# Nanobody mutants against a bacterial thioesterase

The target is a bacterial acyl-ACP thioesterase N-terminal hotdog domain-containing protein.

Target sequence: MFTHTFEVPDSSIDGYGHVSNIEYLRWMQEVATAHTASEGWTLDRYLQSHAIWVVRRHAIDYLAPAYAGERLDLHTWIEWVRDCQSVRRYLLTKAGAHRALARAETLWVCVDPETGRPKRVPEDFIQAFDQVPGGEAEVLRIVGKVFQSAS

Starting nanobody, numbered sequentially along the chain: EVQLVESGGGLVQPGGSLRLSCAASGRLSDFLLSAWYRQAPGKGRELVAGIFQAGYKRYADSVKGRFTISRDNAKNTLYLQMNSLRPEDTAVYYCVAREVRDEDDESDDDSDYVYWGQGTLVTVSS

A model of the two together, with the target as the first chain:
Amino acid sequence: MFTHTFEVPDSSIDGYGHVSNIEYLRWMQEVATAHTASEGWTLDRYLQSHAIWVVRRHAIDYLAPAYAGERLDLHTWIEWVRDCQSVRRYLLTKAGAHRALARAETLWVCVDPETGRPKRVPEDFIQAFDQVPGGEAEVLRIVGKVFQSAS
Amino acid sequence: EVQLVESGGGLVQPGGSLRLSCAASGRLSDFLLSAWYRQAPGKGRELVAGIFQAGYKRYADSVKGRFTISRDNAKNTLYLQMNSLRPEDTAVYYCVAREVRDEDDESDDDSDYVYWGQGTLVTVSS
Repeated sequence: MFTHTFEVPDSSIDGYGHVSNIEYLRWMQEVATAHTASEGWTLDRYLQSHAIWVVRRHAIDYLAPAYAGERLDLHTWIEWVRDCQSVRRYLLTKAGAHRALARAETLWVCVDPETGRPKRVPEDFIQAFDQVPGGEAEVLRIVGKVFQSAS
Repeated sequence: EVQLVESGGGLVQPGGSLRLSCAASGRLSDFLLSAWYRQAPGKGRELVAGIFQAGYKRYADSVKGRFTISRDNAKNTLYLQMNSLRPEDTAVYYCVAREVRDEDDESDDDSDYVYWGQGTLVTVSS
């Protein structure tokens, strides 16, 4: 589990007055990189392991718009890691809220950066990160505790 | 077929700056690696700088602190900002893109997964 809380910047707003769809992809990439870096998986470590992640697919459900000045929580977790692949999921909410503004997932492929071939995810990567199948329920449970304590 | 077109090369004095651009027909954010290579007269091609798909940047030791690679996804353009240029930076600079290899392609030849531009000449001379 990893959560990044931020304020929606004016620069993310498109001509329709709400967050551009492209900005959601930027935020997803940034939070995923921050999550793996928090456990020491930076570029040097990826290269030492002859491994790096590439995106095969994103899926995003846009459930409600976001606006400049709003404080948001972007929650992310690794749903599973199998063979050469991993699914990461995301839940975007207003800060401290449980209502989803967006849900997303990314299918990542582990590749050798020198050959471009898919390869098995390094064992020490798998050991560094919890796999959280159905992790949205865990996020909502944690947010529910915060909401109750503020009442 | 991915097309890569470099621009911005030229003659510059030592200590000067130059900015190279590479326009791509494919989405730069989808490649495993988008990079600049260079080839000096009588030498092999060498990596100068690269950006991995997730945004990680890599530089040759000889250019660290002087060159900056960047990518503008809206313009689908790769850049190389070259500062504090030296005569040994004289080379033809190539824009290069590497795709992820198909899972079921067992061949040893990766030429179908690597694309090269035509190159742009940078000459650093007093």

All structures and binding effects described here are computed predictions, not measurements.

## 1. R101E+E106Q

Q: What does R101E+E106Q in the binder's CDR3 do to the starting design, the first incumbent?

A: Predicted binding is about the same, so the incumbent stays. Binder R101 lies near the like charge of target R117. E101 turns this into a salt bridge and keeps the backbone hydrogen bond with target G116, while Q106 loses a faint contact with target R117. Other contacts shift too, and the better charge match brings the pair no net gain.

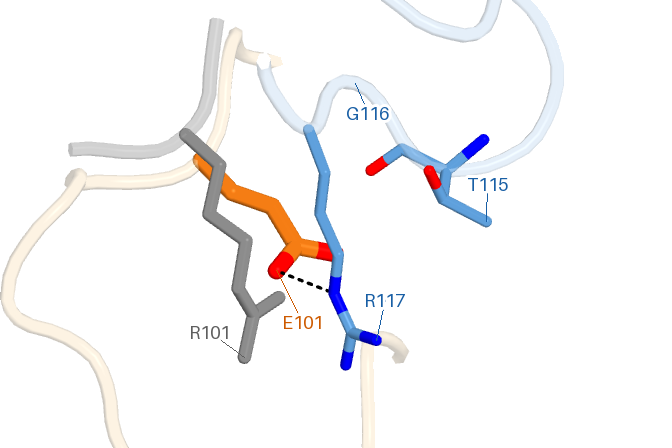
R101E beside target T115, G116 and R117, with the old side chain gray, the new one orange and target residues blue. The close-ups each come from a single predicted structure, whose polar contacts are dashed; only those that persist from model to model count as bonds in the text.

## 2. F52W+R101P

Q: How does the binder fare with F52W+R101P?

A: The mutant is about level by the score and is not kept. In CDR2, W52 lies against target L43, L47, I52 and P113, just as F52 does. P101 stays against the target loop but, having no backbone NH, loses the hydrogen bond with G116. Both mutations appear tolerable, though one could be offsetting the other.

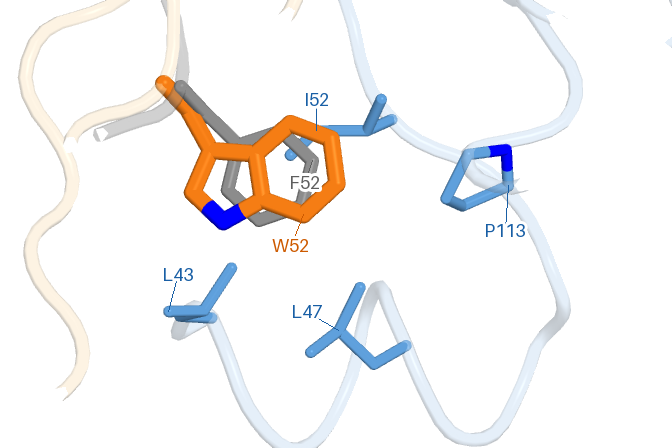
F52W with target L43, L47, I52 and P113.

## 3. F52T

Q: What follows from F52T, which puts a small polar side chain in CDR2?

A: Predicted binding is far weaker, and the mutant cannot be placed reliably on the target. Threonine is probably too small and polar to cover target L43, L47, I52 and P113, a hydrophobic patch that both phenylalanine and tryptophan span.

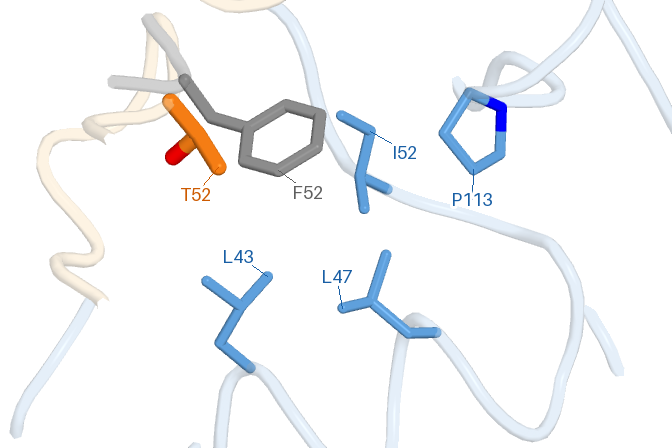
F52T with target L43, L47, I52 and P113.

## 4. Q53L

Q: Does Q53L, at the next binder position, make a difference?

A: It is far inferior by the score, with no dependable binding mode. Binder Q53 rests on V54 and V55 of a target strand and hydrogen-bonds to the V55 backbone. Leucine cannot make that bond, which suggests that hydrophobic contact alone is not enough here.

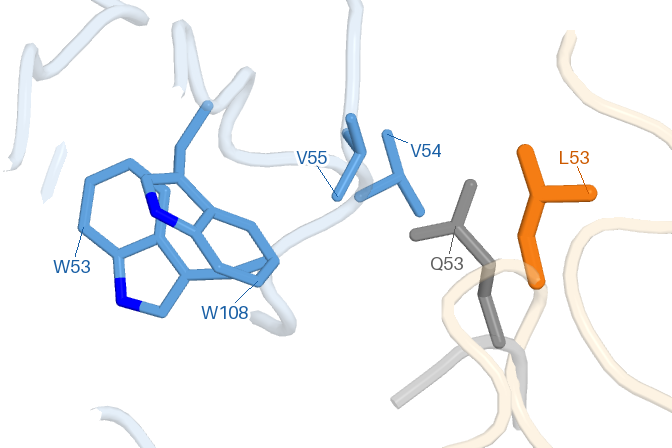
Q53L near target W53, V54, V55 and W108.

## 5. Y56N

Q: What is the effect of Y56N in the binder's CDR2?

A: Predicted binding becomes much weaker, and the mutant's placement is uncertain. Binder Y56 sits against target helix residues T33, L43 and Y46 and strand residue I52. A short amide is unlikely to replace the broad surface that the ring offers them.

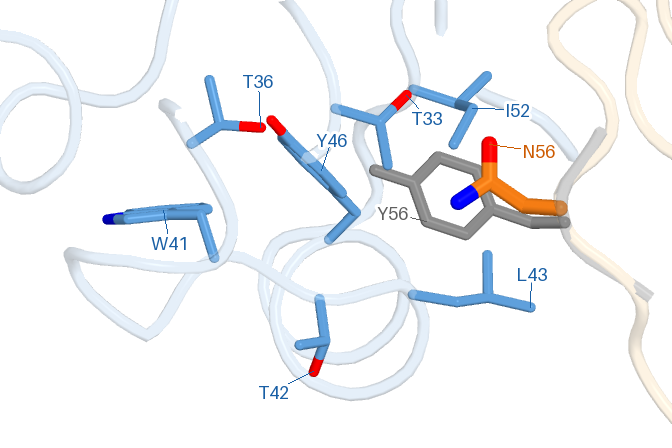
Y56N among target residues including T33, L43, Y46 and I52.

## 6. A54Y+E103R

Q: How does A54Y+E103R compare with the incumbent?

A: By the score it is far inferior, and no reliable complex emerges. In the incumbent, A54 hydrogen-bonds through its backbone to target Q29, while E103 only grazes target R56, Q85 and P118. Tyrosine may crowd the CDR2 site, or arginine may repel target R56, but the two effects cannot be separated.

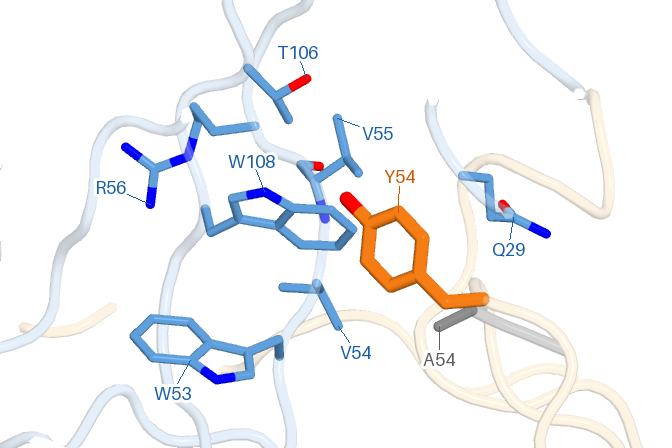
A54Y, overlaid on the earlier design's pose, near target residues including Q29, V55 and W108.

## 7. Q53F+R101T

Q: What happens when the binder carries Q53F+R101T?

A: Its predicted binding is far weaker, with no settled position on the target. Like leucine, F53 has no side-chain group that can hydrogen-bond to target V55. That is a plausible cause, although T101 may also disturb the contacts with target G116 and R117.

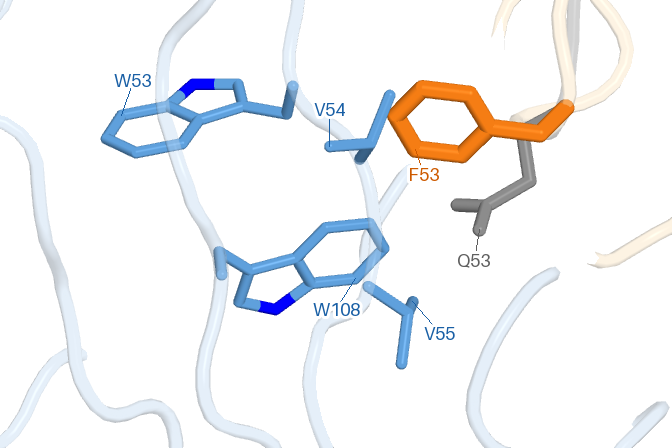
Q53F, overlaid on the earlier design's pose, with target W53, V54, V55 and W108.

## 8. R58Y

Q: What does R58Y, an exchange of charge for a ring in CDR2, do?

A: The mutant is superior by the score and becomes the incumbent. Binder R58 lies against target L47 and forms a salt bridge with target E114, whereas Y58 only brushes target L43 and L47. Binder V100 also loses contact with target V111. These contacts do not explain the gain, though a neutral ring may suit the edge of the hydrophobic patch.

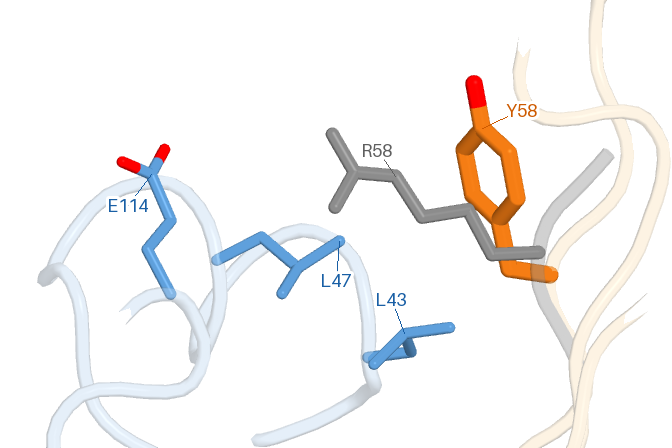
R58Y with target L43, L47 and E114.

## 9. Y58Q+R98H

Q: How does the new incumbent respond to Y58Q+R98H?

A: Predicted binding is much weaker, and the mutant has no trustworthy pose. It gives up the ring that lightly touches target L43 and L47, along with the CDR3 arginine that hydrogen-bonds to the backbone of target E114. Either loss, or both, could be responsible.

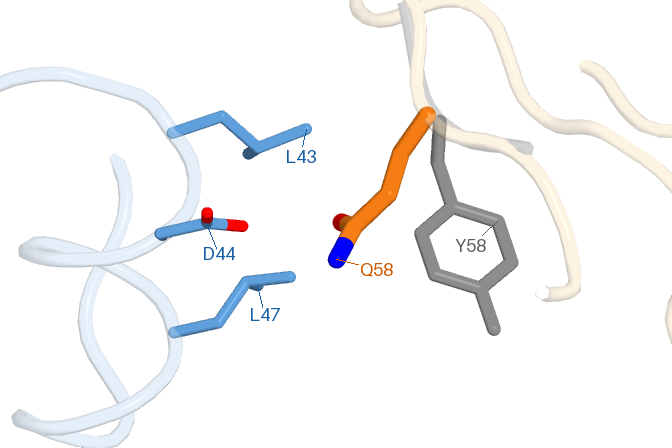
Y58Q, overlaid on the earlier design's pose, with target L43, D44 and L47.

## 10. R98K

Q: What about R98K, which keeps the binder's positive charge?

A: It is far inferior by the score. The binder adopts a different pose, in which K98 forms a salt bridge with target D44 in place of the hydrogen bond from R98 to the target E114 backbone. Arginine's reach and hydrogen-bonding geometry seem to matter more than charge alone.

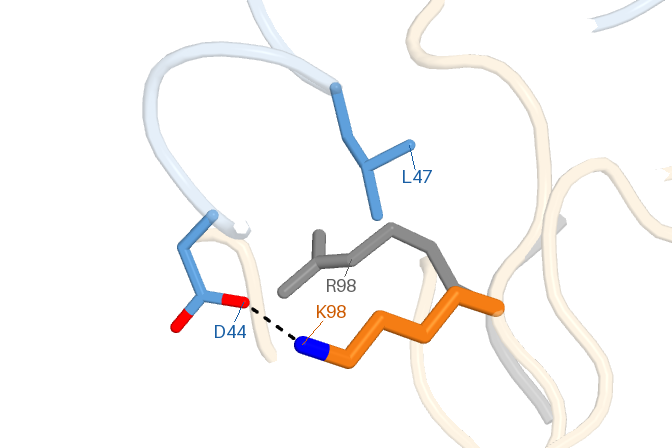
R98K near target D44 and L47, with the old binder overlaid on the new pose.

## 11. L32S

Q: How does L32S in the binder's CDR1 turn out?

A: Far weaker binding is predicted, and the arrangement of the complex becomes uncertain. In the incumbent, L32 nestles against target V111 and P113. Serine is shorter and polar, so it probably leaves those nonpolar surfaces uncovered.

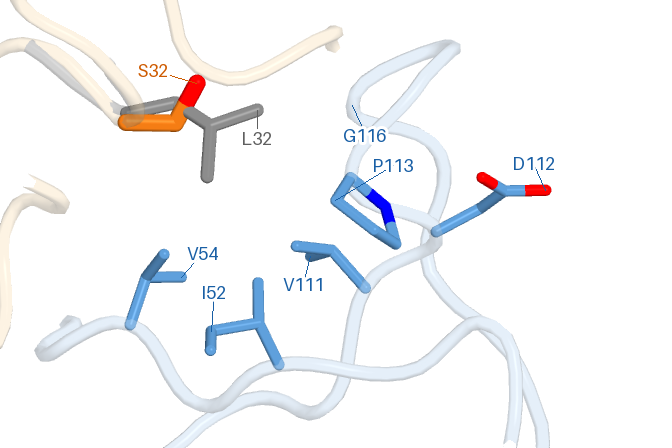
L32S, overlaid on the earlier design's pose, near target residues including V54, V111 and P113.

## 12. S107N

Q: What comes of S107N, further along the binder's CDR3?

A: This mutant is inferior by the score. The backbone of binder S107 hydrogen-bonds to target R117, while N107 makes no lasting contact and the pose changes. Because the lost bond involves the backbone, the mutation may act through the shape of the loop.

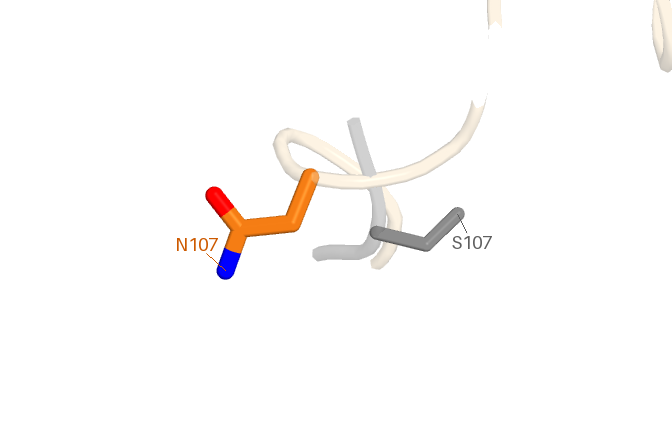
S107N with the old binder overlaid on the new pose and no target residue close enough to draw.

## 13. F31M+E99R

Q: What does F31M+E99R, spanning CDR1 and CDR3, change?

A: Predicted binding is stronger, and both mutations join R58Y in the incumbent. Binder position 31 has no steady contact with the target before or after. E99 has none either, and R99 only skims target G116. The contacts leave the gain unexplained, and neither mutation can be credited alone.

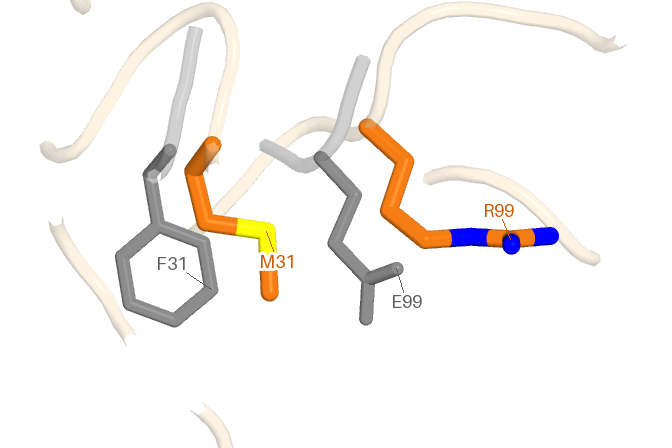
F31M+E99R, with no target residue close enough to draw.

## 14. Q53N

Q: What happens when Q53N shortens the binder's amide side chain by one carbon?

A: The result is superior by the score, and Q53N is carried forward. N53 keeps the hydrogen bond to the target V55 backbone, while its packing narrows to target V54. Elsewhere, binder D108 gains a salt bridge with target R117, binder S107 loses its bond to that residue, and binder E103 loses a salt bridge with target R56. The shorter amide may fit the strand more neatly, though the CDR3 shifts could contribute.

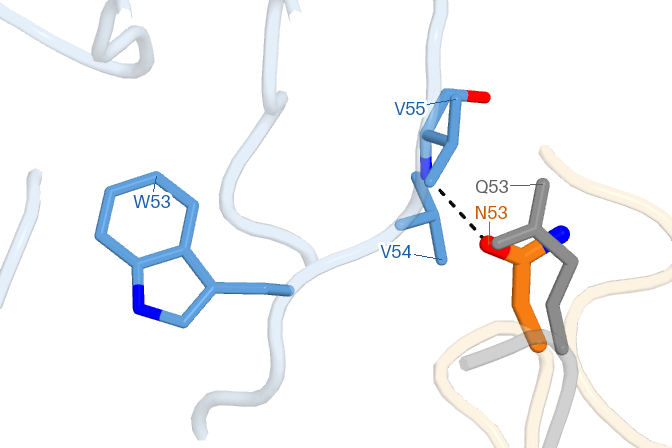
Q53N with target W53, V54 and V55.

## 15. D110E

Q: What happens when D110E lengthens an acidic CDR3 side chain by one carbon?

A: Predicted binding is far weaker, so the incumbent stands. Binder D110 rests against target T115, whereas E110 holds no consistent contact. One lost contact hardly accounts for so large a drop, and aspartate may also help to shape CDR3.

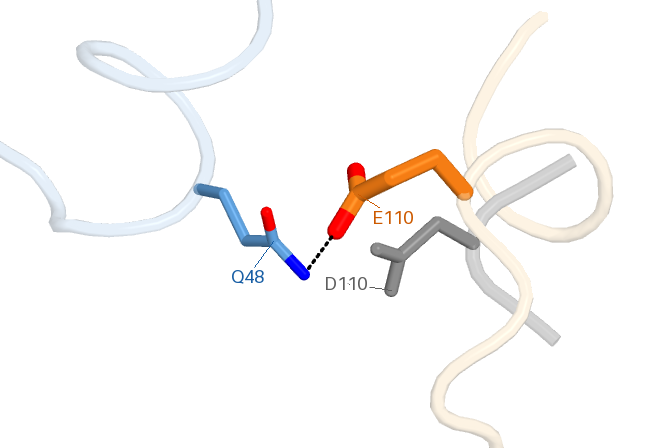
D110E near target Q48, with the old binder overlaid on the new pose.

## 16. N53S

Q: How does the binder do with N53S?

A: It is inferior by the score, and N53 stays. S53 touches target V54 and hydrogen-bonds to the target V55 backbone just as N53 does, so the contacts do not explain the difference. The small hydroxyl may make the bond with less favorable geometry.

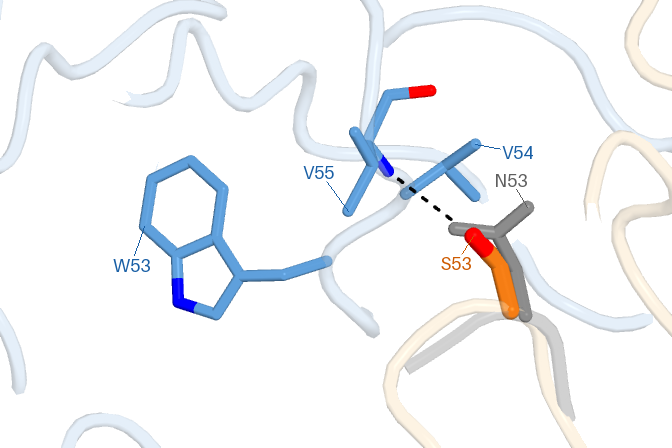
N53S with target W53, V54 and V55.

## The final design and what the target favors

The best design carries F31M+Q53N+R58Y+E99R. Its predicted binding is far stronger than that of the starting design, and its interface is modelled with confidence.

Final sequence: EVQLVESGGGLVQPGGSLRLSCAASGRLSDMLLSAWYRQAPGKGRELVAGIFNAGYKYYADSVKGRFTISRDNAKNTLYLQMNSLRPEDTAVYYCVARRVRDEDDESDDDSDYVYWGQGTLVTVSS

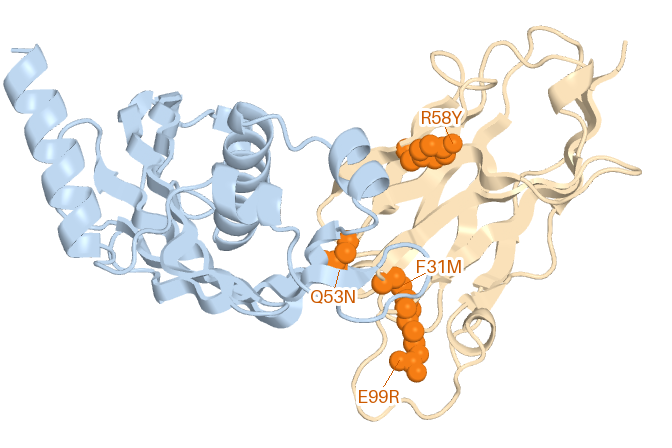
The whole final complex, with the target pale blue, the binder pale orange and the side chains that differ from the start as orange spheres.

The predictions favor a binder that covers the target's hydrophobic surface with large side chains: leucine at 32 against target V111 and P113, an aromatic ring at 52 against target L43 and I52, and tyrosine at 56 against target T33, L43 and Y46. Binder position 53 does best with a side chain that hydrogen-bonds to the target V55 backbone, with asparagine ahead of glutamine and serine. Beside it, the small binder A54 fits against target W108. Tyrosine at 58 and the M31 and R99 pair are also favored, despite little direct contact.

Along the target loop from P113 to R117, the favored binder keeps R98 for its hydrogen bond to the backbone and D110 against target T115. Binder R101 and D108 also engage this loop, though position 101 appears more tolerant of change.

The predictions argue against small polar residues at binder positions 32, 52 and 56, and against a nonpolar one at 53. They also disfavor R98K, S107N and D110E in CDR3, conservative as those mutations look.